Designing an antibody Fv against a UPF0033 domain-containing protein

The target is a UPF0033 domain-containing protein from a Clostridia bacterium: MREIDVCGMSCPEPVIRTQQELKNITPGEKLRVLVDSDTARENITRLVTSKNLKMEVTKKEDYYALEIEA

The starting Fv has heavy (H:) and light (L:) chains, each numbered sequentially: VH: EVKLVESEGGLVQPGSSMKFSCTASGFDIGRYFMAWVRQVPGKGLEWVANIVGRRGYKDYLDSLKSRFIISRDNAKNILYLQMSSLKSEDTATYYCARFNRMTGKTYWGQGTTLTVSS VL: DIVMTQSQKFMSTSVGDRVSVTCKASQNIDNALAWYQQKPGQSPKALIYSASNRLSGVPDRFTGSGSGTDFTLTINNVQSEDLAYFCQQSYSLPLTFGGGTKLEIK

All structures and binding outcomes here are computed, not measured.

Problem: Suppose we swap H:tyrosine 32 to lysine and H:arginine 55 to serine. Would that be an upgrade for binding?

Solution: Yes, a predicted upgrade, and this design becomes the current lead. H:Tyr32 hydrogen-bonds to target Glu61 and rests against Asp62, whereas the positive lysine forms salt bridges with both acids, although H:Arg98 loses its bridge to Asp62. H:55 only grazes target Asp5 either way. The lysine is the likelier cause, but neither swap is tested alone.

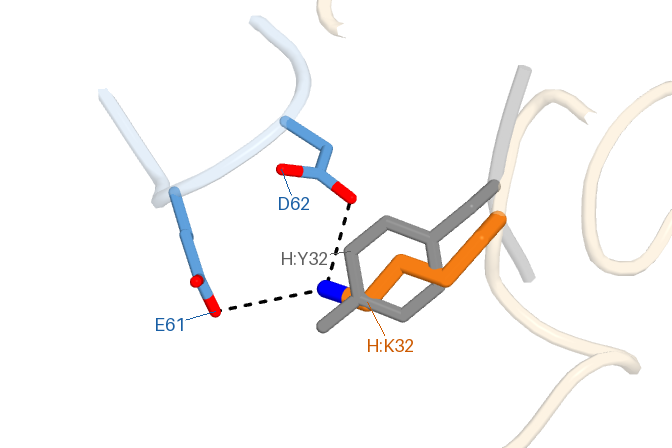
H:tyrosine 32 to lysine, with the old side chain gray, the new one orange, and target Glu61 and Asp62 blue. Here and below, any dashes link polar atoms that lie close in one sampled model; a bond that most other predictions lack is treated as absent in the text.

Problem: Can you tell whether swapping H:methionine 102 to leucine and L:serine 92 to asparagine damages the interface?

Solution: It likely benefits binding, and both swaps join the current lead. Leucine keeps methionine's contacts with target Asp36, Asp62, Tyr63 and Tyr64, trading Lys59 for Ser37. L:92 still lies against target Ser10. Elsewhere, H:Arg54 gains a salt bridge to target Glu3 and a backbone hydrogen bond to Asp5, while L:Tyr91 leaves target Cys11. A compact, branched hydrophobe may suit the tyrosine patch, though the credit belongs to the pair.

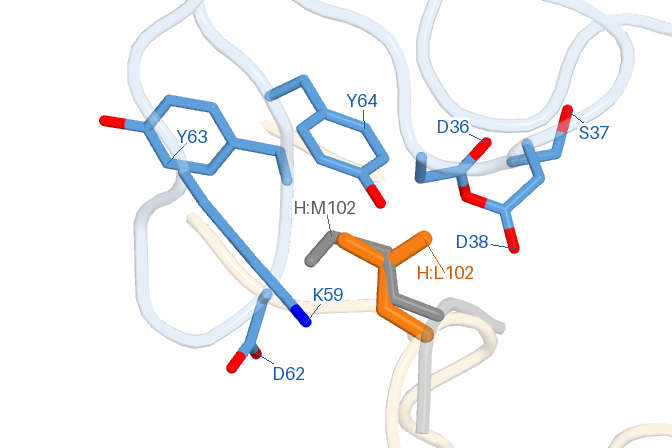
H:methionine 102 to leucine, beside target Asp36, Ser37, Lys59, Tyr63 and Tyr64.

Problem: Would you expect swapping H:leucine 102 to tyrosine and L:asparagine 92 to serine to loosen the binder's hold?

Solution: Yes, the predicted hold loosens greatly. The Fv has no reliable placement, so there are no new contacts to read. Earlier designs dock with L:Ser92, which casts suspicion on the tyrosine: its rigid ring may not fit leucine's place by target Tyr63 and Tyr64.

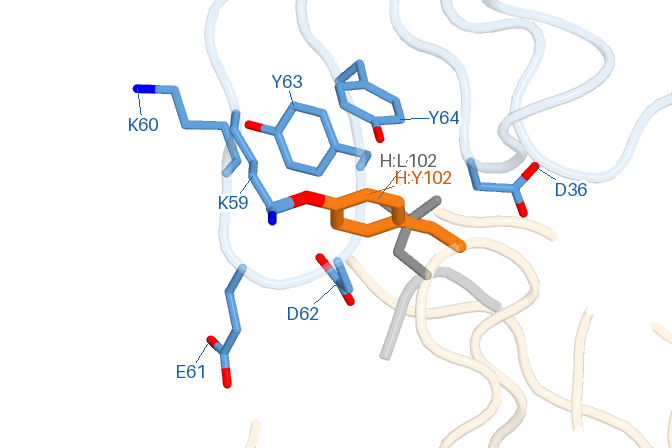
H:leucine 102 to tyrosine, with target Asp36, Asp62, Tyr63 and Tyr64.

Problem: If we swap H:asparagine 100 to leucine and L:leucine 93 to glutamate, is the result a stronger or weaker binder?

Solution: Much weaker, by prediction. H:Leu100 touches target Glu61 but cannot make asparagine's hydrogen bonds to the Glu61 backbone and Asp62. H:Lys32 also loses its bridge to Glu61, and H:Leu102 slips off target Asp36 and Asp62. L:Glu93 keeps the contacts with target Gly8 and Ser10 but brings a negative charge near Asp36. Lost bonds and repulsion may both contribute.

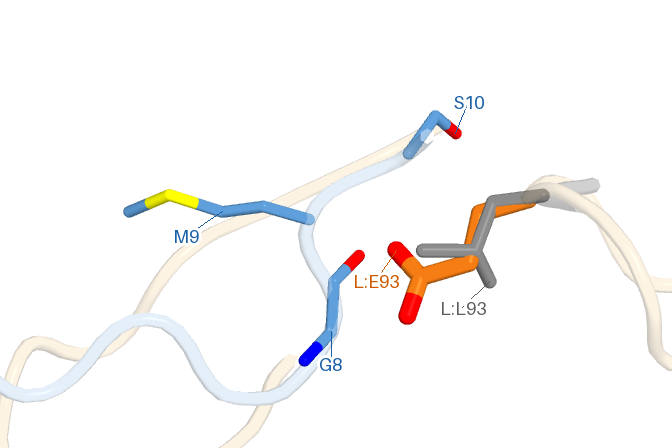
L:leucine 93 to glutamate, near target Gly8, Met9 and Ser10.

Problem: Suppose someone swaps H:phenylalanine 33 to tyrosine. Is that an upgrade?

Solution: No, a predicted downgrade. Either ring only brushes target Asp36, but H:Asn100 loses its hydrogen bond to target Asp62. The added hydroxyl may disturb its neighbours, though the contacts do not settle the cause.

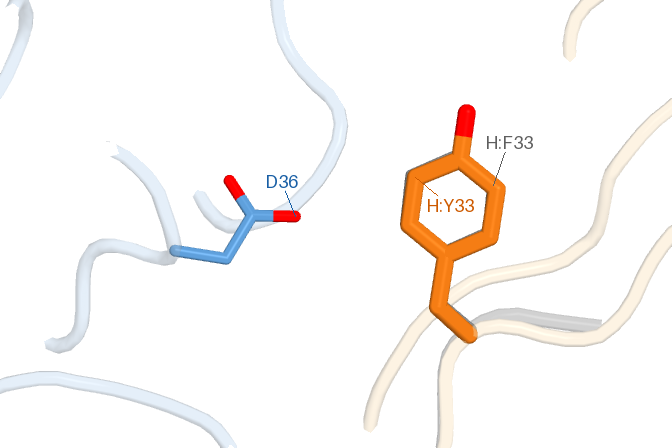
H:phenylalanine 33 to tyrosine, next to target Asp36.

Problem: Does swapping L:asparagine 92 to alanine damage the interface?

Solution: No, binding likely holds, and the current lead keeps its asparagine. That side chain rests on target Ser10, which alanine hardly reaches, so the contact appears to be worth little.

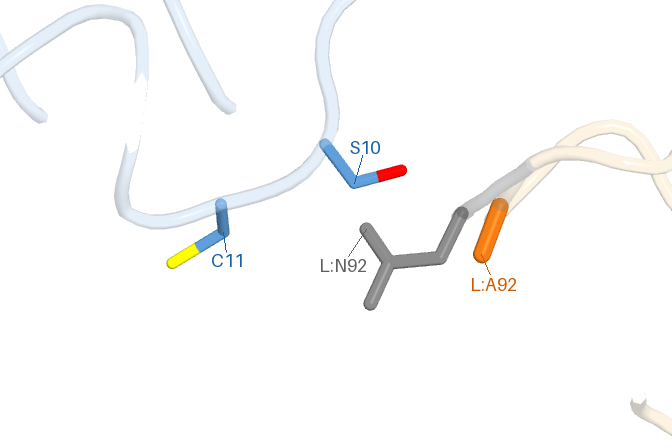
L:asparagine 92 to alanine, beside target Ser10 and Cys11.

Problem: Would you expect swapping H:tyrosine 57 to arginine to loosen the hold?

Solution: No, the modelled hold is about the same, and the swap is not kept. Arginine stays on target Met9, leaves Gly8 and approaches the like-charged Arg17. H:Arg54 loses its bonds to target Glu3 and Asp5, and L:Leu93 its backbone bond to target Ser10. The contacts do not explain why this costs so little.

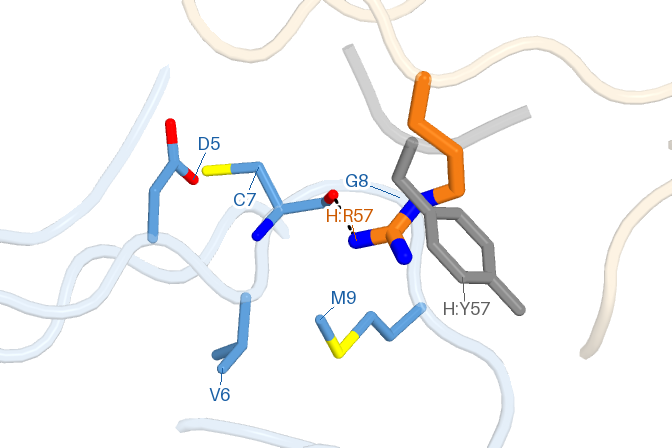
H:tyrosine 57 to arginine, along target Asp5 to Met9.

Problem: If we swap H:glycine 53 to serine and H:arginine 101 to alanine, would you call the binder stronger or weaker?

Solution: Far weaker in the prediction, with no trustworthy bound arrangement. Alanine cannot replace the salt bridge and packing of H:Arg101 against target Asp36, a plausible cause. H:Gly53 scarcely meets target Asp5, but replacing a glycine can strain a loop, so either swap could be responsible.

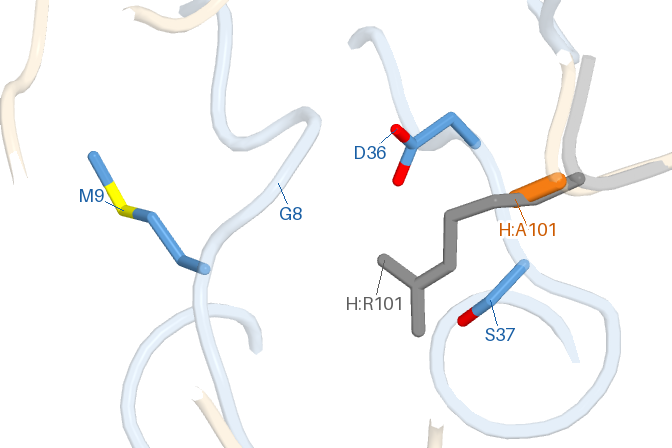
H:arginine 101 to alanine, with target Gly8, Met9, Asp36 and Ser37.

Problem: Suppose we swap H:arginine 54 to leucine and L:tyrosine 91 to glutamine. Would that be an upgrade?

Solution: No, the computed result is more of a wash, and neither is carried forward. H:Leu54 gives up the salt bridge to target Glu3 but retains the backbone bond to Asp5. L:Gln91 hydrogen-bonds to target Thr39, which the tyrosine only skims. The effects may cancel, or both may be small.

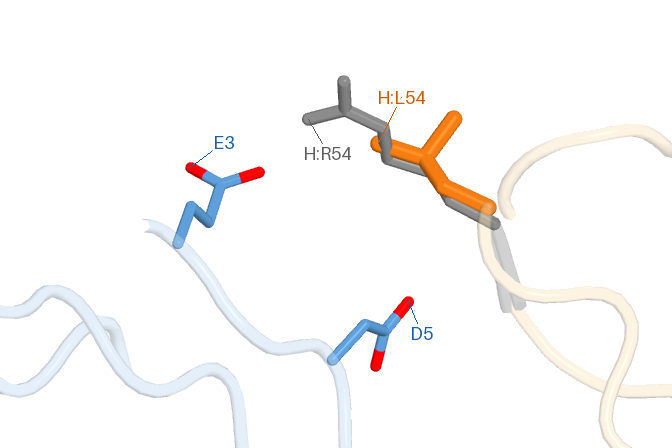
H:arginine 54 to leucine, near target Glu3 and Asp5.

Problem: Can you tell whether swapping H:leucine 102 to lysine harms the interface?

Solution: Yes, binding is predicted to suffer. Lysine still lies along target Asp62, Tyr63 and Tyr64 and adds a hydrogen bond to the Lys60 backbone, but it leaves Asp36 and Ser37. H:Arg54 also loses its bond to target Asp5. Despite the acids nearby, this spot seems to prefer nonpolar packing to a charge.

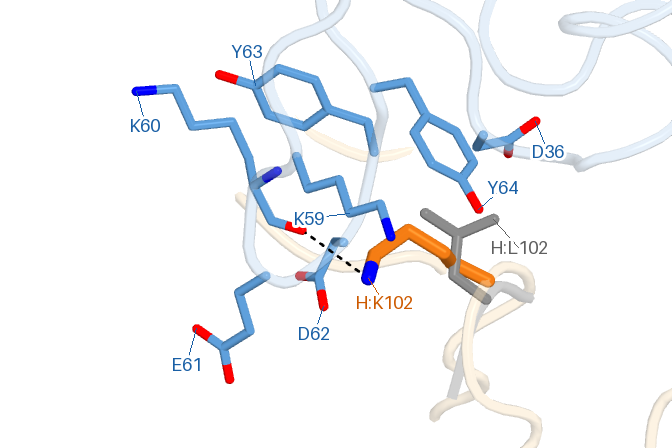
H:leucine 102 to lysine, with target Asp36 and Lys59 to Tyr64.

Problem: Would you expect swapping H:phenylalanine 33 to proline and H:leucine 102 to tryptophan to loosen the hold?

Solution: Yes, it is predicted to loosen. Tryptophan keeps leucine's partners, reaches target Lys59 and hydrogen-bonds to Asp38. Proline meets target Asp62, and H:Arg101 gains a bond to the target's Asp36 backbone. However, packing is lost between H:Lys32 and target Asp62, H:Val52 and target Gly8, and L:Asn92 and target Ser10. The bulky ring or the proline may shift the wider fit, outweighing the local gains.

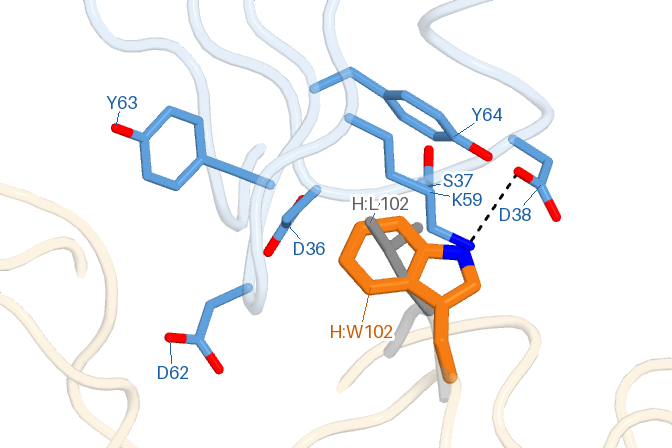
H:leucine 102 to tryptophan, among target Asp36, Asp38, Lys59, Tyr63 and Tyr64.

Problem: If we swap H:leucine 102 to histidine, is the binder stronger or weaker?

Solution: Much weaker, as computed, and no dependable complex emerges. This swap stands alone, so it shows how sensitive the position is. A flat, polar ring is apparently a poor substitute for leucine's aliphatic contact with target Tyr63 and Tyr64.

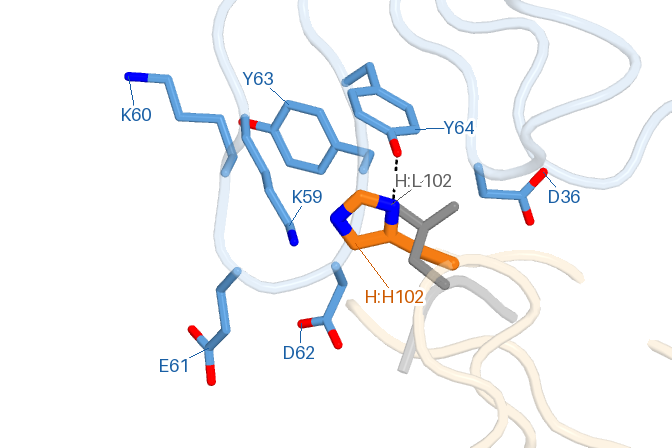
H:leucine 102 to histidine, beside target Asp36, Asp62, Tyr63 and Tyr64.

Problem: Suppose someone swaps H:arginine 54 to lysine. Is that an upgrade?

Solution: No, a predicted wash, so arginine stays. Lysine carries the same charge and reproduces both the salt bridge to target Glu3 and the backbone bond to Asp5.

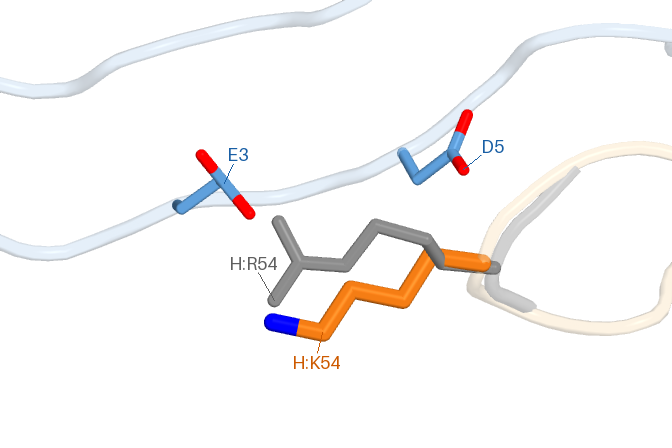
H:arginine 54 to lysine, with target Glu3 and Asp5.

Problem: Does swapping H:valine 52 to tyrosine and H:leucine 102 to phenylalanine damage the interface?

Solution: Yes, predicted binding suffers badly, and the Fv cannot be placed with confidence. In the current lead, H:Val52 sits against target Cys7 and Gly8, and H:Leu102 against the tyrosine patch. A larger ring could crowd either site, and this design cannot separate them.

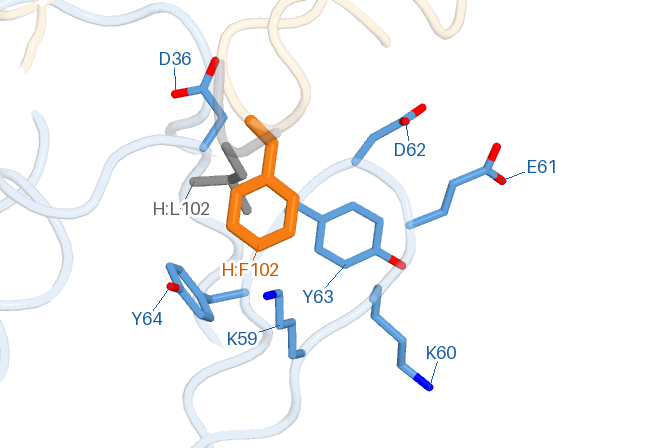
H:leucine 102 to phenylalanine, near target Asp36, Asp62, Tyr63 and Tyr64.

Problem: Would you expect swapping H:leucine 102 to isoleucine to loosen the hold?

Solution: No, the computed hold is roughly unchanged, and leucine stays. Isoleucine keeps target Asp36, Tyr63 and Tyr64 while dropping Ser37 and Asp62. H:Arg54 loses its bonds to target Glu3 and Asp5, and L:Asp30 nears the like-charged target Glu42. Keeping a branched hydrophobe on the tyrosines seems to matter more than these changes.

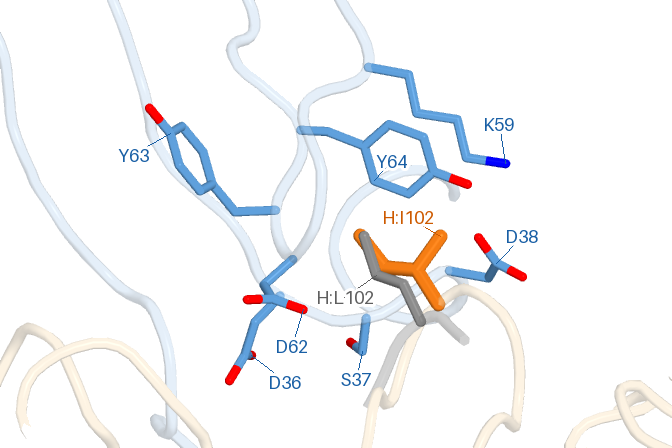
H:leucine 102 to isoleucine, with target Asp36, Ser37, Asp62, Tyr63 and Tyr64.

Problem: If we swap H:leucine 102 to phenylalanine and L:asparagine 92 to valine, would you call the result stronger or weaker?

Solution: Far weaker by prediction, without a credible docked structure. L:92, beside target Ser10, tolerates alanine, whereas both designs with H:Phe102 lose their placement. That points toward the ring, although phenylalanine is never tried alone and valine may contribute.

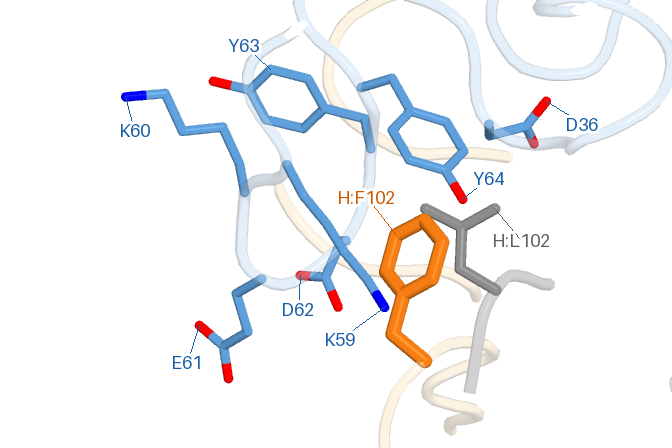
H:leucine 102 to phenylalanine, alongside target Asp36 and Lys59 to Tyr64.

Problem: Suppose we swap only H:asparagine 100 to leucine. Would that be an upgrade?

Solution: No, a predicted downgrade. Hydrogen bonds to target Glu61 and Asp62 give way to simple contact with Glu61, and H:Lys32 loses its salt bridges to both, although H:Leu102 gains target Lys59. This acidic loop seems to need a polar partner. The larger drop when L:Glu93 is also present suggests that the glutamate does harm of its own.

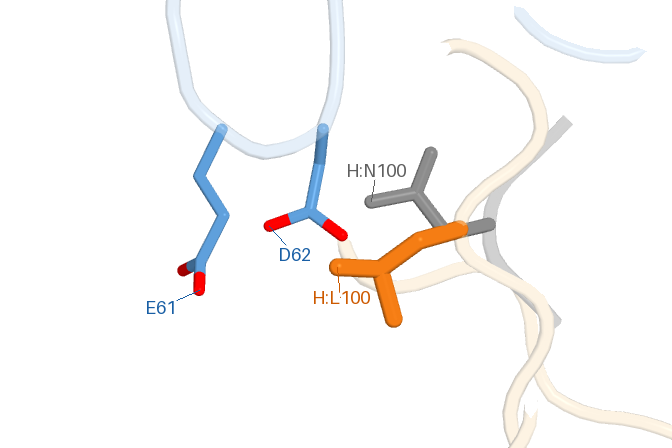
H:asparagine 100 to leucine, beside target Glu61 and Asp62.

Problem: Can you tell whether swapping L:leucine 93 to proline damages the interface?

Solution: It is predicted to benefit binding, and this design becomes the current lead. Proline keeps the contact with target Gly8 and the backbone bond to Ser10, while H:Asn100 loses its hydrogen bond to target Asp62. The contacts do not explain the gain; proline may stiffen the loop in a useful shape.

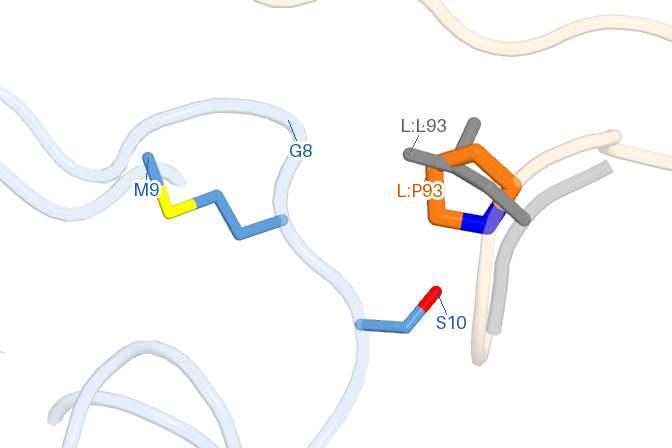
L:leucine 93 to proline, next to target Gly8, Met9 and Ser10.

That design is the best overall, with a confidently modelled interface and far better predicted binding than the start. It carries H:Lys32, H:Ser55, H:Leu102, L:Asn92 and L:Pro93: VH: EVKLVESEGGLVQPGSSMKFSCTASGFDIGRKFMAWVRQVPGKGLEWVANIVGRSGYKDYLDSLKSRFIISRDNAKNILYLQMSSLKSEDTATYYCARFNRLTGKTYWGQGTTLTVSS VL: DIVMTQSQKFMSTSVGDRVSVTCKASQNIDNALAWYQQKPGQSPKALIYSASNRLSGVPDRFTGSGSGTDFTLTINNVQSEDLAYFCQQSYNPPLTFGGGTKLEIK

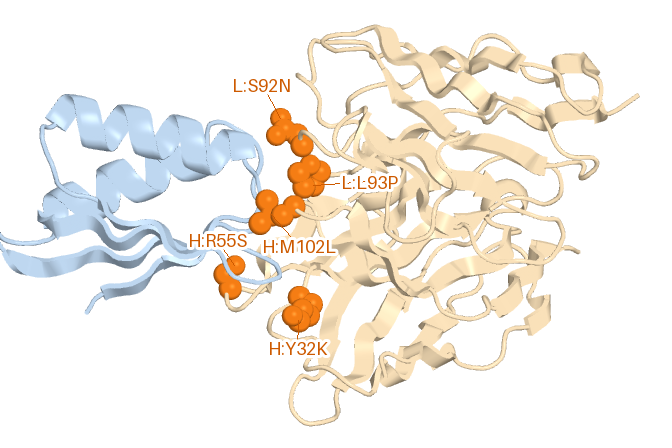
The whole final complex, with the target pale blue, the binder pale orange and side chains that differ from the start as orange spheres.

The predictions favor positive and polar side chains facing the target's acids: H:Lys32, H:Arg98 and H:Asn100 at Glu61 and Asp62, and H:Arg101 at Asp36. At H:102 they favor a medium, branched hydrophobe, leucine or isoleucine, against target Tyr63 and Tyr64. Along the target loop from Cys7 to Ser10, they favor proline at L:93, with the compact H:Val52 retained. H:54, H:57, L:91 and L:92 appear more forgiving.

They disfavor histidine or lysine at H:102, and probably the larger aromatics, which are tried only alongside other swaps. They also weigh against leucine at H:100, tyrosine at H:33 and, less certainly, an acid at L:93 or the loss of H:Arg101.